The target is the tRNA threonylcarbamoyladenosine biosynthesis protein TsaE from Lactobacillales.

Target sequence: MSEIKWHNEKDTEKTAQKLADLVQAGDVICLEGDLGAGKTTFTGYFAHALGINKAIKSPTFTIMREYQMGRLPLYHMDAYRLEETGAEGLGIEEYLEGDGVTVIEWPQFIKEDLETPYLWLTIHKESATERRISLAYNGGRGQELAAELLESLAE

Starting minibinder, the first template: SRAEAARRVFELYRAMMREADPRDEDDREDARANVRQFRELFGGEQPEYLAELEELAAAILNQ

Co-folded model of the target and the binder:
Amino acid sequence: MSEIKWHNEKDTEKTAQKLADLVQAGDVICLEGDLGAGKTTFTGYFAHALGINKAIKSPTFTIMREYQMGRLPLYHMDAYRLEETGAEGLGIEEYLEGDGVTVIEWPQFIKEDLETPYLWLTIHKESATERRISLAYNGGRGQELAAELLESLAE
Amino acid sequence: SRAEAARRVFELYRAMMREADPRDEDDREDARANVRQFRELFGGEQPEYLAELEELAAAILNQ
């Protein structure tokens, strides 16, 4: 069973906090979902749980923002503008293999460029307040994160 | 090719920075980030592209 349910933002925050406790340098978290699904809200709770006290907004006029003040560096990427071009030449591999955790919104637009392990959360809007979250992964570390997150939430 | 990648990244950053609101603090930070990232990736190889992005960022940041 690879699903999580969020009834409200408190559930979103709980998931984000549990994931923040589990991540290590080099981890990649992909957040897929339509506009308004909750990707940036989740990222904000996740960043706060890492100790980043700045407001998190999706990067509108850059591809990636960096936040250095938490337990780990946070690299927040929005791939929305990359549907036509992909990620070639943007040097994202440096971040994906680097010293922090990378969160990618709209990851489907660069999926073919993601060769490293990742955890992939798809946020399905069920109602104004409810979400159903599907989990997928790539690689052993991605599988480990998925399993540990589900286990942590079941406790 | 790397030259083609640099051109695409330059055009992407230029297009985004032209849409920026110079009064918006986040847009100003994004402009700085784009120049920094391009310099790191291609600055030694594409000094003319870098100079153009630097000029555009200066126009945004000096508002």

Every structure and binding outcome described here is predicted by computation rather than measured.

## Trial 1

Problem: Is binding predicted to be tighter or looser after V9E?

Solution: Looser. Val9, in the binder's first helix, rests against target Gly89 and Leu90, and with glutamate there no reliable complex emerges. Burying a charge beside leucine is probably costly. The template stays.

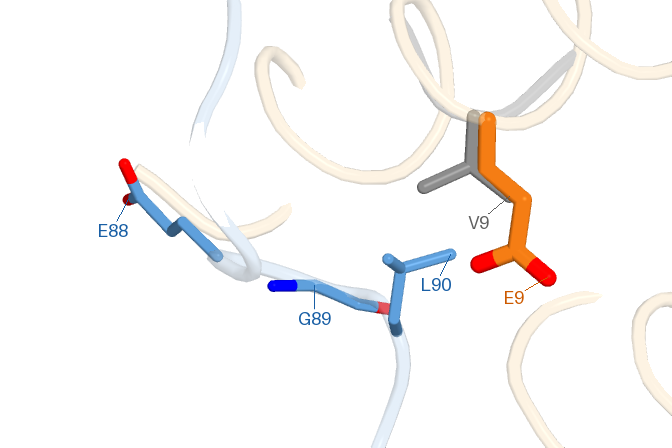
V9E laid onto the template's pose near target Glu88, Gly89 and Leu90, with the old side chain gray, the new one orange and target residues blue. The close-ups each come from a single predicted structure, whose polar contacts are dashed; the text follows the consensus of the predictions, so the two can differ.

## Trial 2

Problem: How does D27Q/N34T look for binding?

Solution: Poor; predicted binding deteriorates. In the binder's second helix, Asp27 touches target Phe61, while Asn34 hydrogen-bonds to the target's Phe61 backbone and Thr62. The variant cannot be placed with confidence. Threonine may be too short to keep those bonds, but this trial cannot separate the swaps.

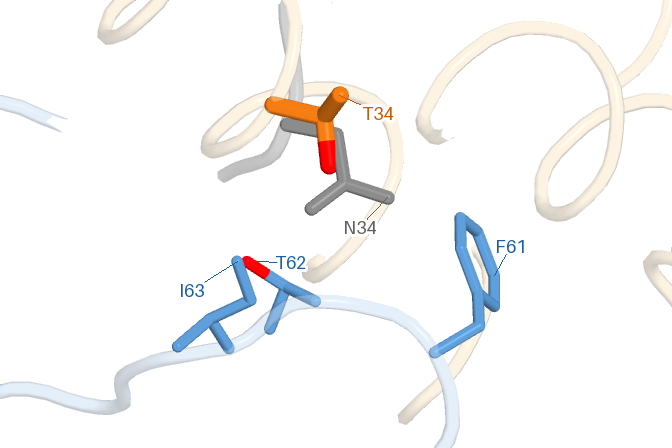
N34T beside target Phe61, Thr62 and Ile63.

## Trial 3

Problem: Does the N34M variant outperform the template in predicted binding?

Solution: No, it underperforms, and its position on the target is uncertain. Methionine lacks the amide of binder Asn34, which suggests that hydrophobic bulk cannot replace the hydrogen bonds to the target's Phe61 and Thr62.

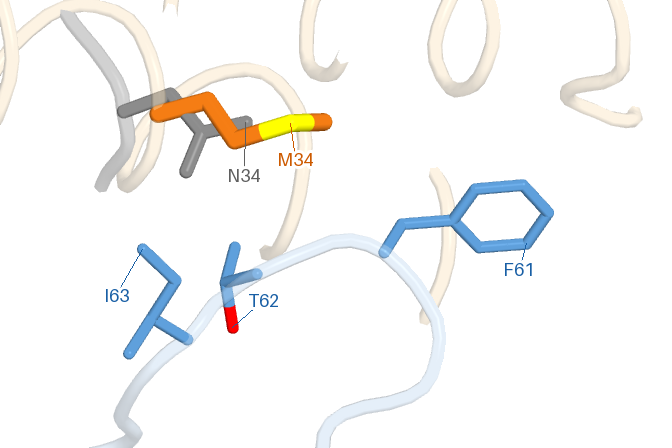
N34M near target Phe61, Thr62 and Ile63.

## Trial 4

Problem: Relative to the template, would V9H/D30N be expected to raise or lower binding?

Solution: Lower it, most likely. Binder Asp30, in the second helix, forms a salt bridge with target Arg65, hydrogen-bonds to the Phe61 backbone and lies against Phe61 and Thr62. Asparagine removes the charge, while histidine puts a larger, polar ring at binder position 9. Either could explain why no clear binding mode appears.

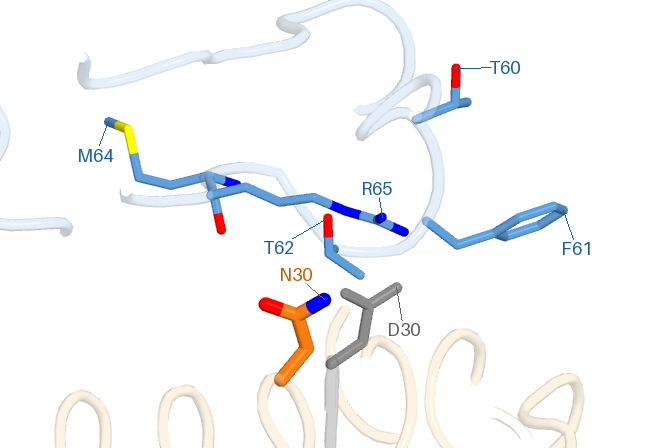
D30N with target Phe61, Thr62 and Arg65.

## Trial 5

Problem: Tighter or looser predicted binding after M16S/D26Q?

Solution: Looser. Met16, in the binder's first helix, spans target Phe61, Thr62, Ile63 and Arg81, and Asp26, in its second, pairs with target Lys57. The variant has no dependable placement. Losing either the broad packing or the salt bridge could be responsible.

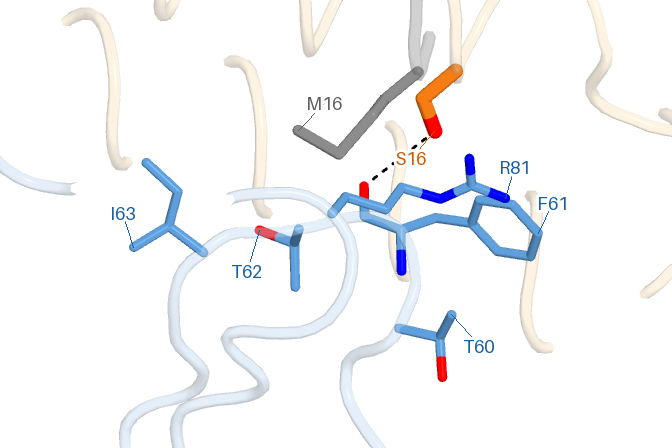
M16S among target Phe61, Thr62, Ile63 and Arg81.

## Trial 6

Problem: How does F42Y look for binding?

Solution: Very promising: predicted binding improves greatly. Phe42, in the binder's second helix, simply leans on target Gly89, whereas tyrosine hydrogen-bonds to that residue's backbone. Glycine leaves its backbone accessible, and the added hydroxyl probably anchors the binder there. This variant becomes the template.

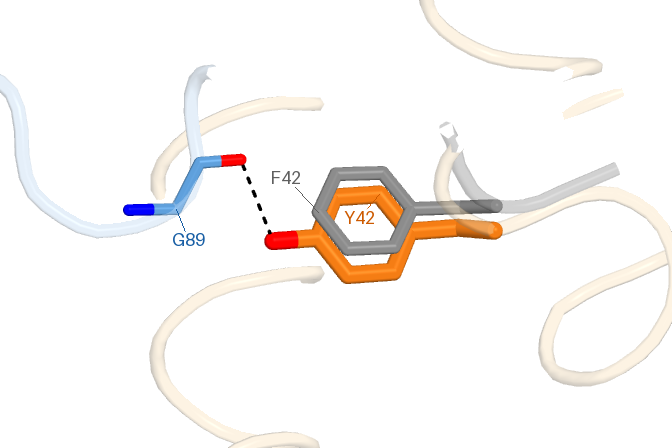
F42Y next to target Gly89.

## Trial 7

Problem: Does D30E/L41A outperform the template in modelled binding?

Solution: No, it underperforms badly. Binder Asp30 pairs with target Arg65, and binder Leu41, in the second helix, meets target Leu90. Glutamate keeps the charge but lengthens the side chain, while alanine gives up hydrophobic surface. No convincing complex forms, and the blame cannot be divided.

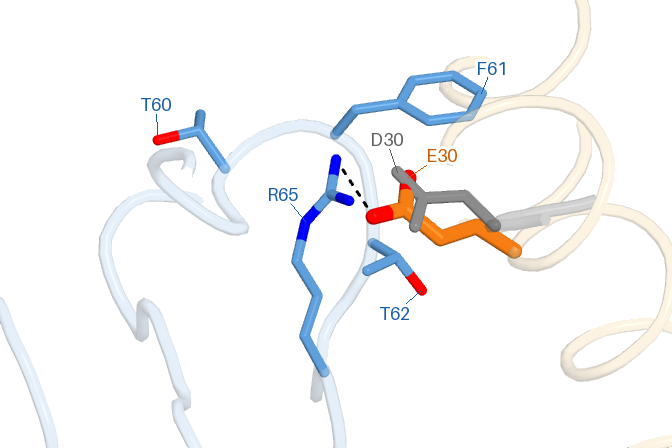
D30E, from D30E/L41A, near target Phe61, Thr62 and Arg65.

## Trial 8

Problem: Would D30E/L41Y be expected to raise or lower binding relative to the template?

Solution: Lower it, most likely by a lot. The bound arrangement is again unresolved. The shared D30E swap may misplace the charge facing target Arg65, but alanine and tyrosine might also both fit poorly against target Leu90.

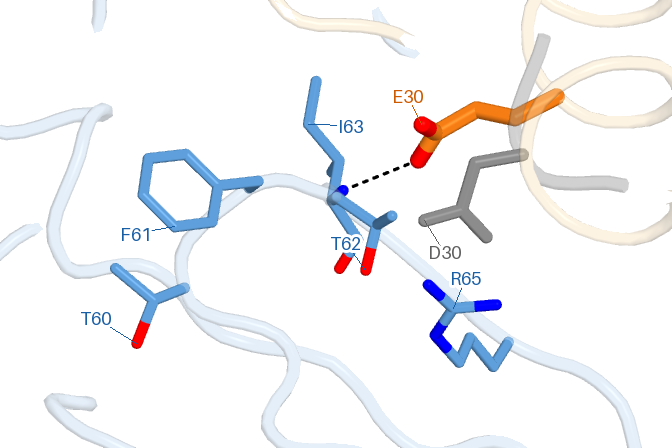
D30E, from D30E/L41Y, near target Phe61, Thr62, Ile63 and Arg65.

## Trial 9

Problem: Is binding computed to be tighter or looser after E19S?

Solution: Much looser. Glu19, in the binder's first helix, touches target Phe61 and forms a salt bridge with target Arg81. Serine keeps the first contact but loses the second, so the charge pair appears to matter greatly.

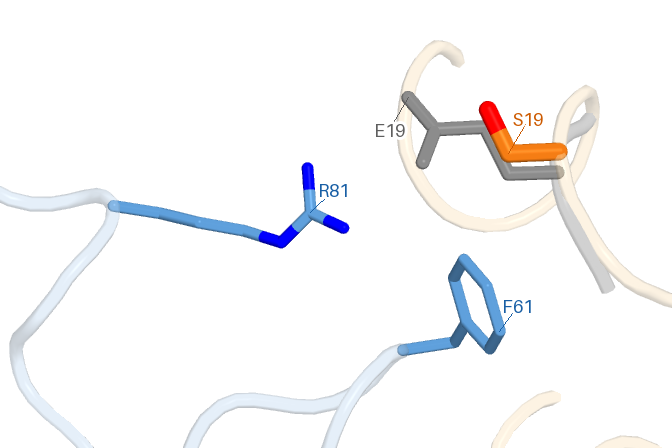
E19S beside target Phe61 and Arg81.

## Trial 10

Problem: How does M16W look for binding?

Solution: Poor; modelled binding weakens. Tryptophan reaches the same target residues as methionine, Phe61, Thr62, Ile63 and Arg81, but binder Leu12 loses touch with target Ile63. The rigid, bulky ring may disturb neighbouring packing that flexible methionine allows.

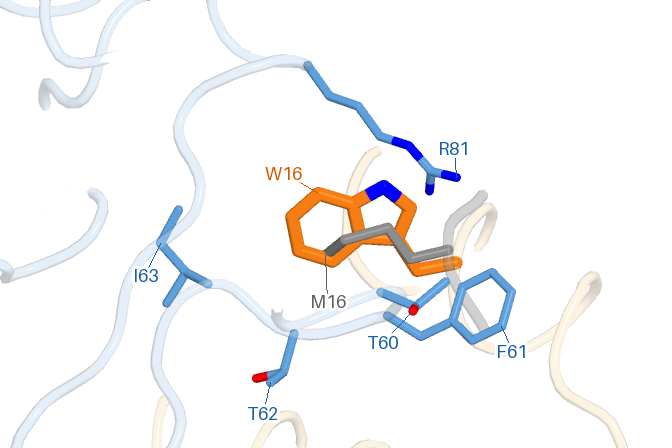
M16W among target Phe61, Thr62, Ile63 and Arg81.

## Trial 11

Problem: Is E19D/L41I predicted to outperform the template at binding?

Solution: No, it underperforms. Binder Ile41 still meets target Leu90, and binder Tyr42 gains packing against target Gly89. Binder Asp19 keeps its contact with target Phe61 but makes no salt bridge to Arg81. The shorter acid is a plausible cause, though neither swap is tested alone.

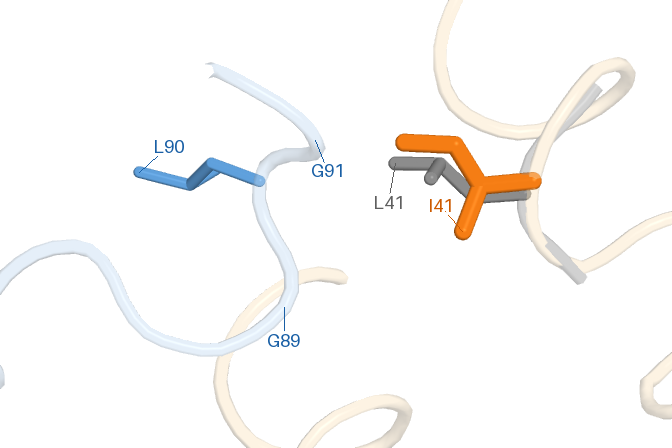
L41I near target Gly89, Leu90 and Gly91.

## Trial 12

Problem: Relative to the template, would L12A be expected to raise or lower binding?

Solution: Lower it sharply, most likely. Leu12, in the binder's first helix, sits against target Ile63. Alanine probably leaves a gap in this hydrophobic patch, and the variant finds no trustworthy fit. The template still carries only F42Y.

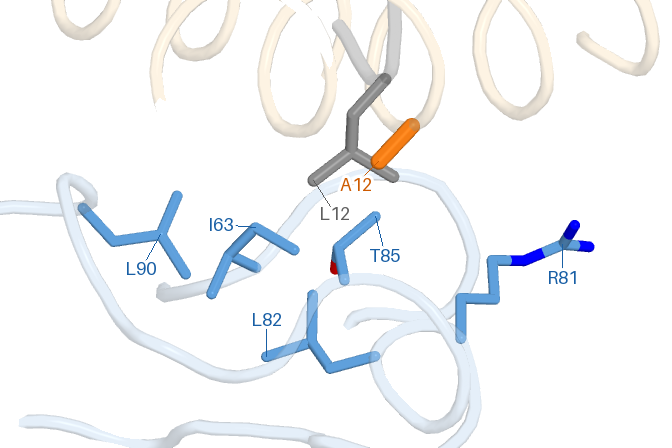
L12A with target Ile63, Arg81, Leu82 and Leu90.

## Trial 13

Problem: Tighter or looser predicted binding after D27Q?

Solution: Tighter. Old and new side chains both lie against target Phe61, so the contacts do not explain the gain; a neutral amide may suit the aromatic ring better. The result points to N34T as the liability in trial 2, although the template differs. D27Q is carried forward.

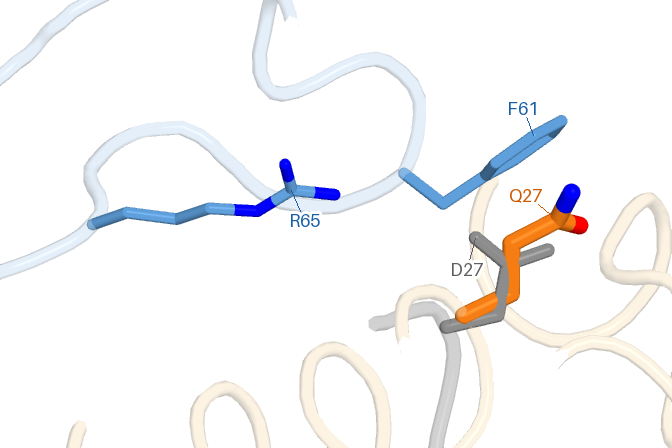
D27Q beside target Phe61 and Arg65.

## Trial 14

Problem: How does A20I/E40R look for binding?

Solution: Promising: predicted binding improves. Glu40, in the binder's second helix, sits near the like-charged target Glu94. Arginine turns this into a salt bridge and adds a hydrogen bond to target Tyr95. In the binder's loop, Ile20 keeps alanine's contact with target Phe61 using a larger side chain.

Elsewhere, binder Tyr13 now reaches target Ile63 and binder Gln37 hydrogen-bonds to the target's Met64 backbone, while binder Leu12 loses a contact with target Arg81. The charge reversal is an appealing explanation, but neither swap is isolated. Both join the template.

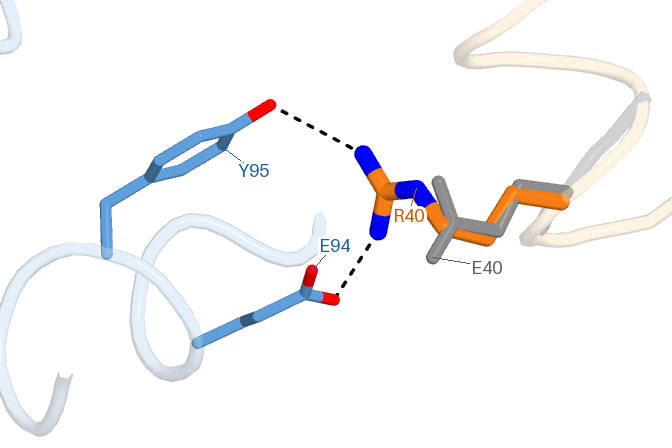
E40R with target Glu94 and Tyr95.

## Trial 15

Problem: Does the N34H variant outperform the template in computed binding?

Solution: No, it falls far short. Histidine still bonds to the target's Phe61 backbone and touches Thr62, but the hydrogen bond to Thr62 disappears. Binder Tyr13, Ile20 and Gln37 also lose their contacts with target Ile63, Phe61 and Met64, respectively. The larger ring may shift the binder out of alignment.

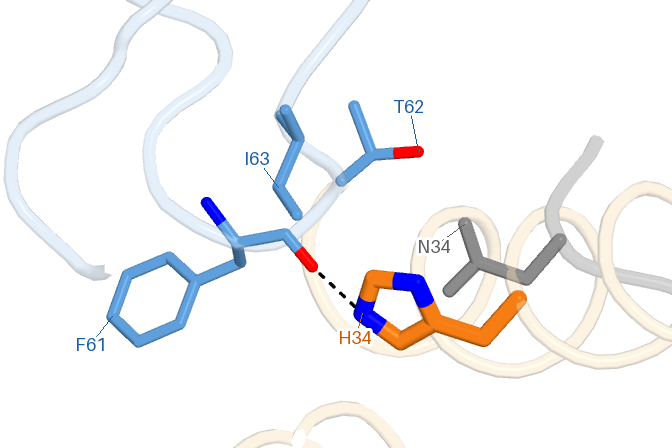
N34H beside target Phe61, Thr62 and Ile63.

## Trial 16

Problem: Would N34Y/Y42V be expected to raise or lower binding relative to the template?

Solution: Lower it greatly, most likely. The swaps replace the side chains that hydrogen-bond to target Phe61, Thr62 and Gly89, and no reliable complex remains. Earlier single swaps suggest that both positions matter, but their shares here are unknown. The template stays.

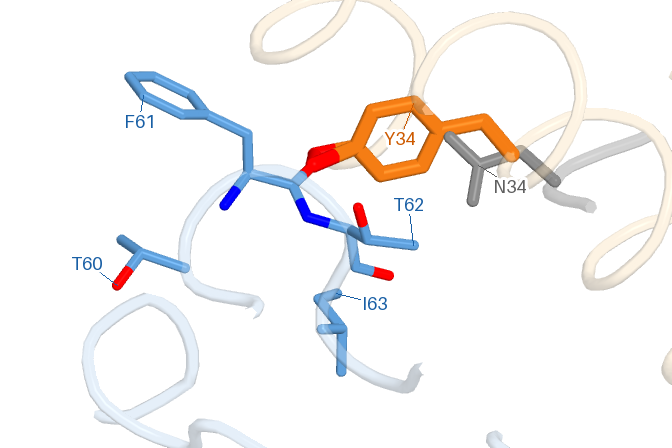
N34Y near target Thr60, Phe61, Thr62 and Ile63.

## What the target wants

The best design comes from trial 14. It carries A20I/D27Q/E40R/F42Y, has a confidently modelled interface and is predicted to bind far better than the start.

Final sequence: SRAEAARRVFELYRAMMREIDPRDEDQREDARANVRQFRRLYGGEQPEYLAELEELAAAILNQ

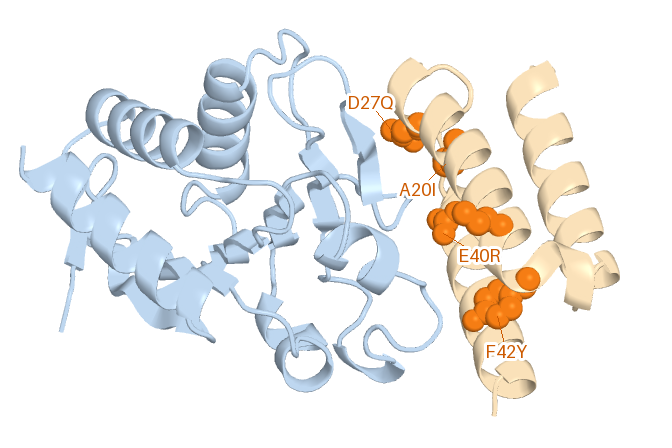
The final complex, with the target pale blue, the binder pale orange and the A20I/D27Q/E40R/F42Y side chains as orange spheres.

The predictions favor a hydrophobic centre covering target Phe61, Ile63 and Leu90, supplied by binder Val9, Leu12, Tyr13, Met16 and Leu41. They disfavor an acid at binder position 9, a small side chain at 12 and a bulky ring at 16.

Around this centre, they favor precisely placed hydrogen bonds: binder Tyr42 to the target's Gly89 backbone, and binder Asn34 to target Phe61 and Thr62. Every variant that replaces this asparagine fares worse. Beside target Phe61, glutamine is preferred to aspartate at binder position 27.

They also favor complementary charges, with binder Glu19 facing target Arg81, binder Asp26 facing Lys57, binder Asp30 facing Arg65 and binder Arg40 facing Glu94. The case is clearest for Glu19, since binder positions 26, 30 and 40, like 20 and 41, change only alongside other swaps. On these predictions, it is best to avoid neutralizing the paired acids or altering their reach.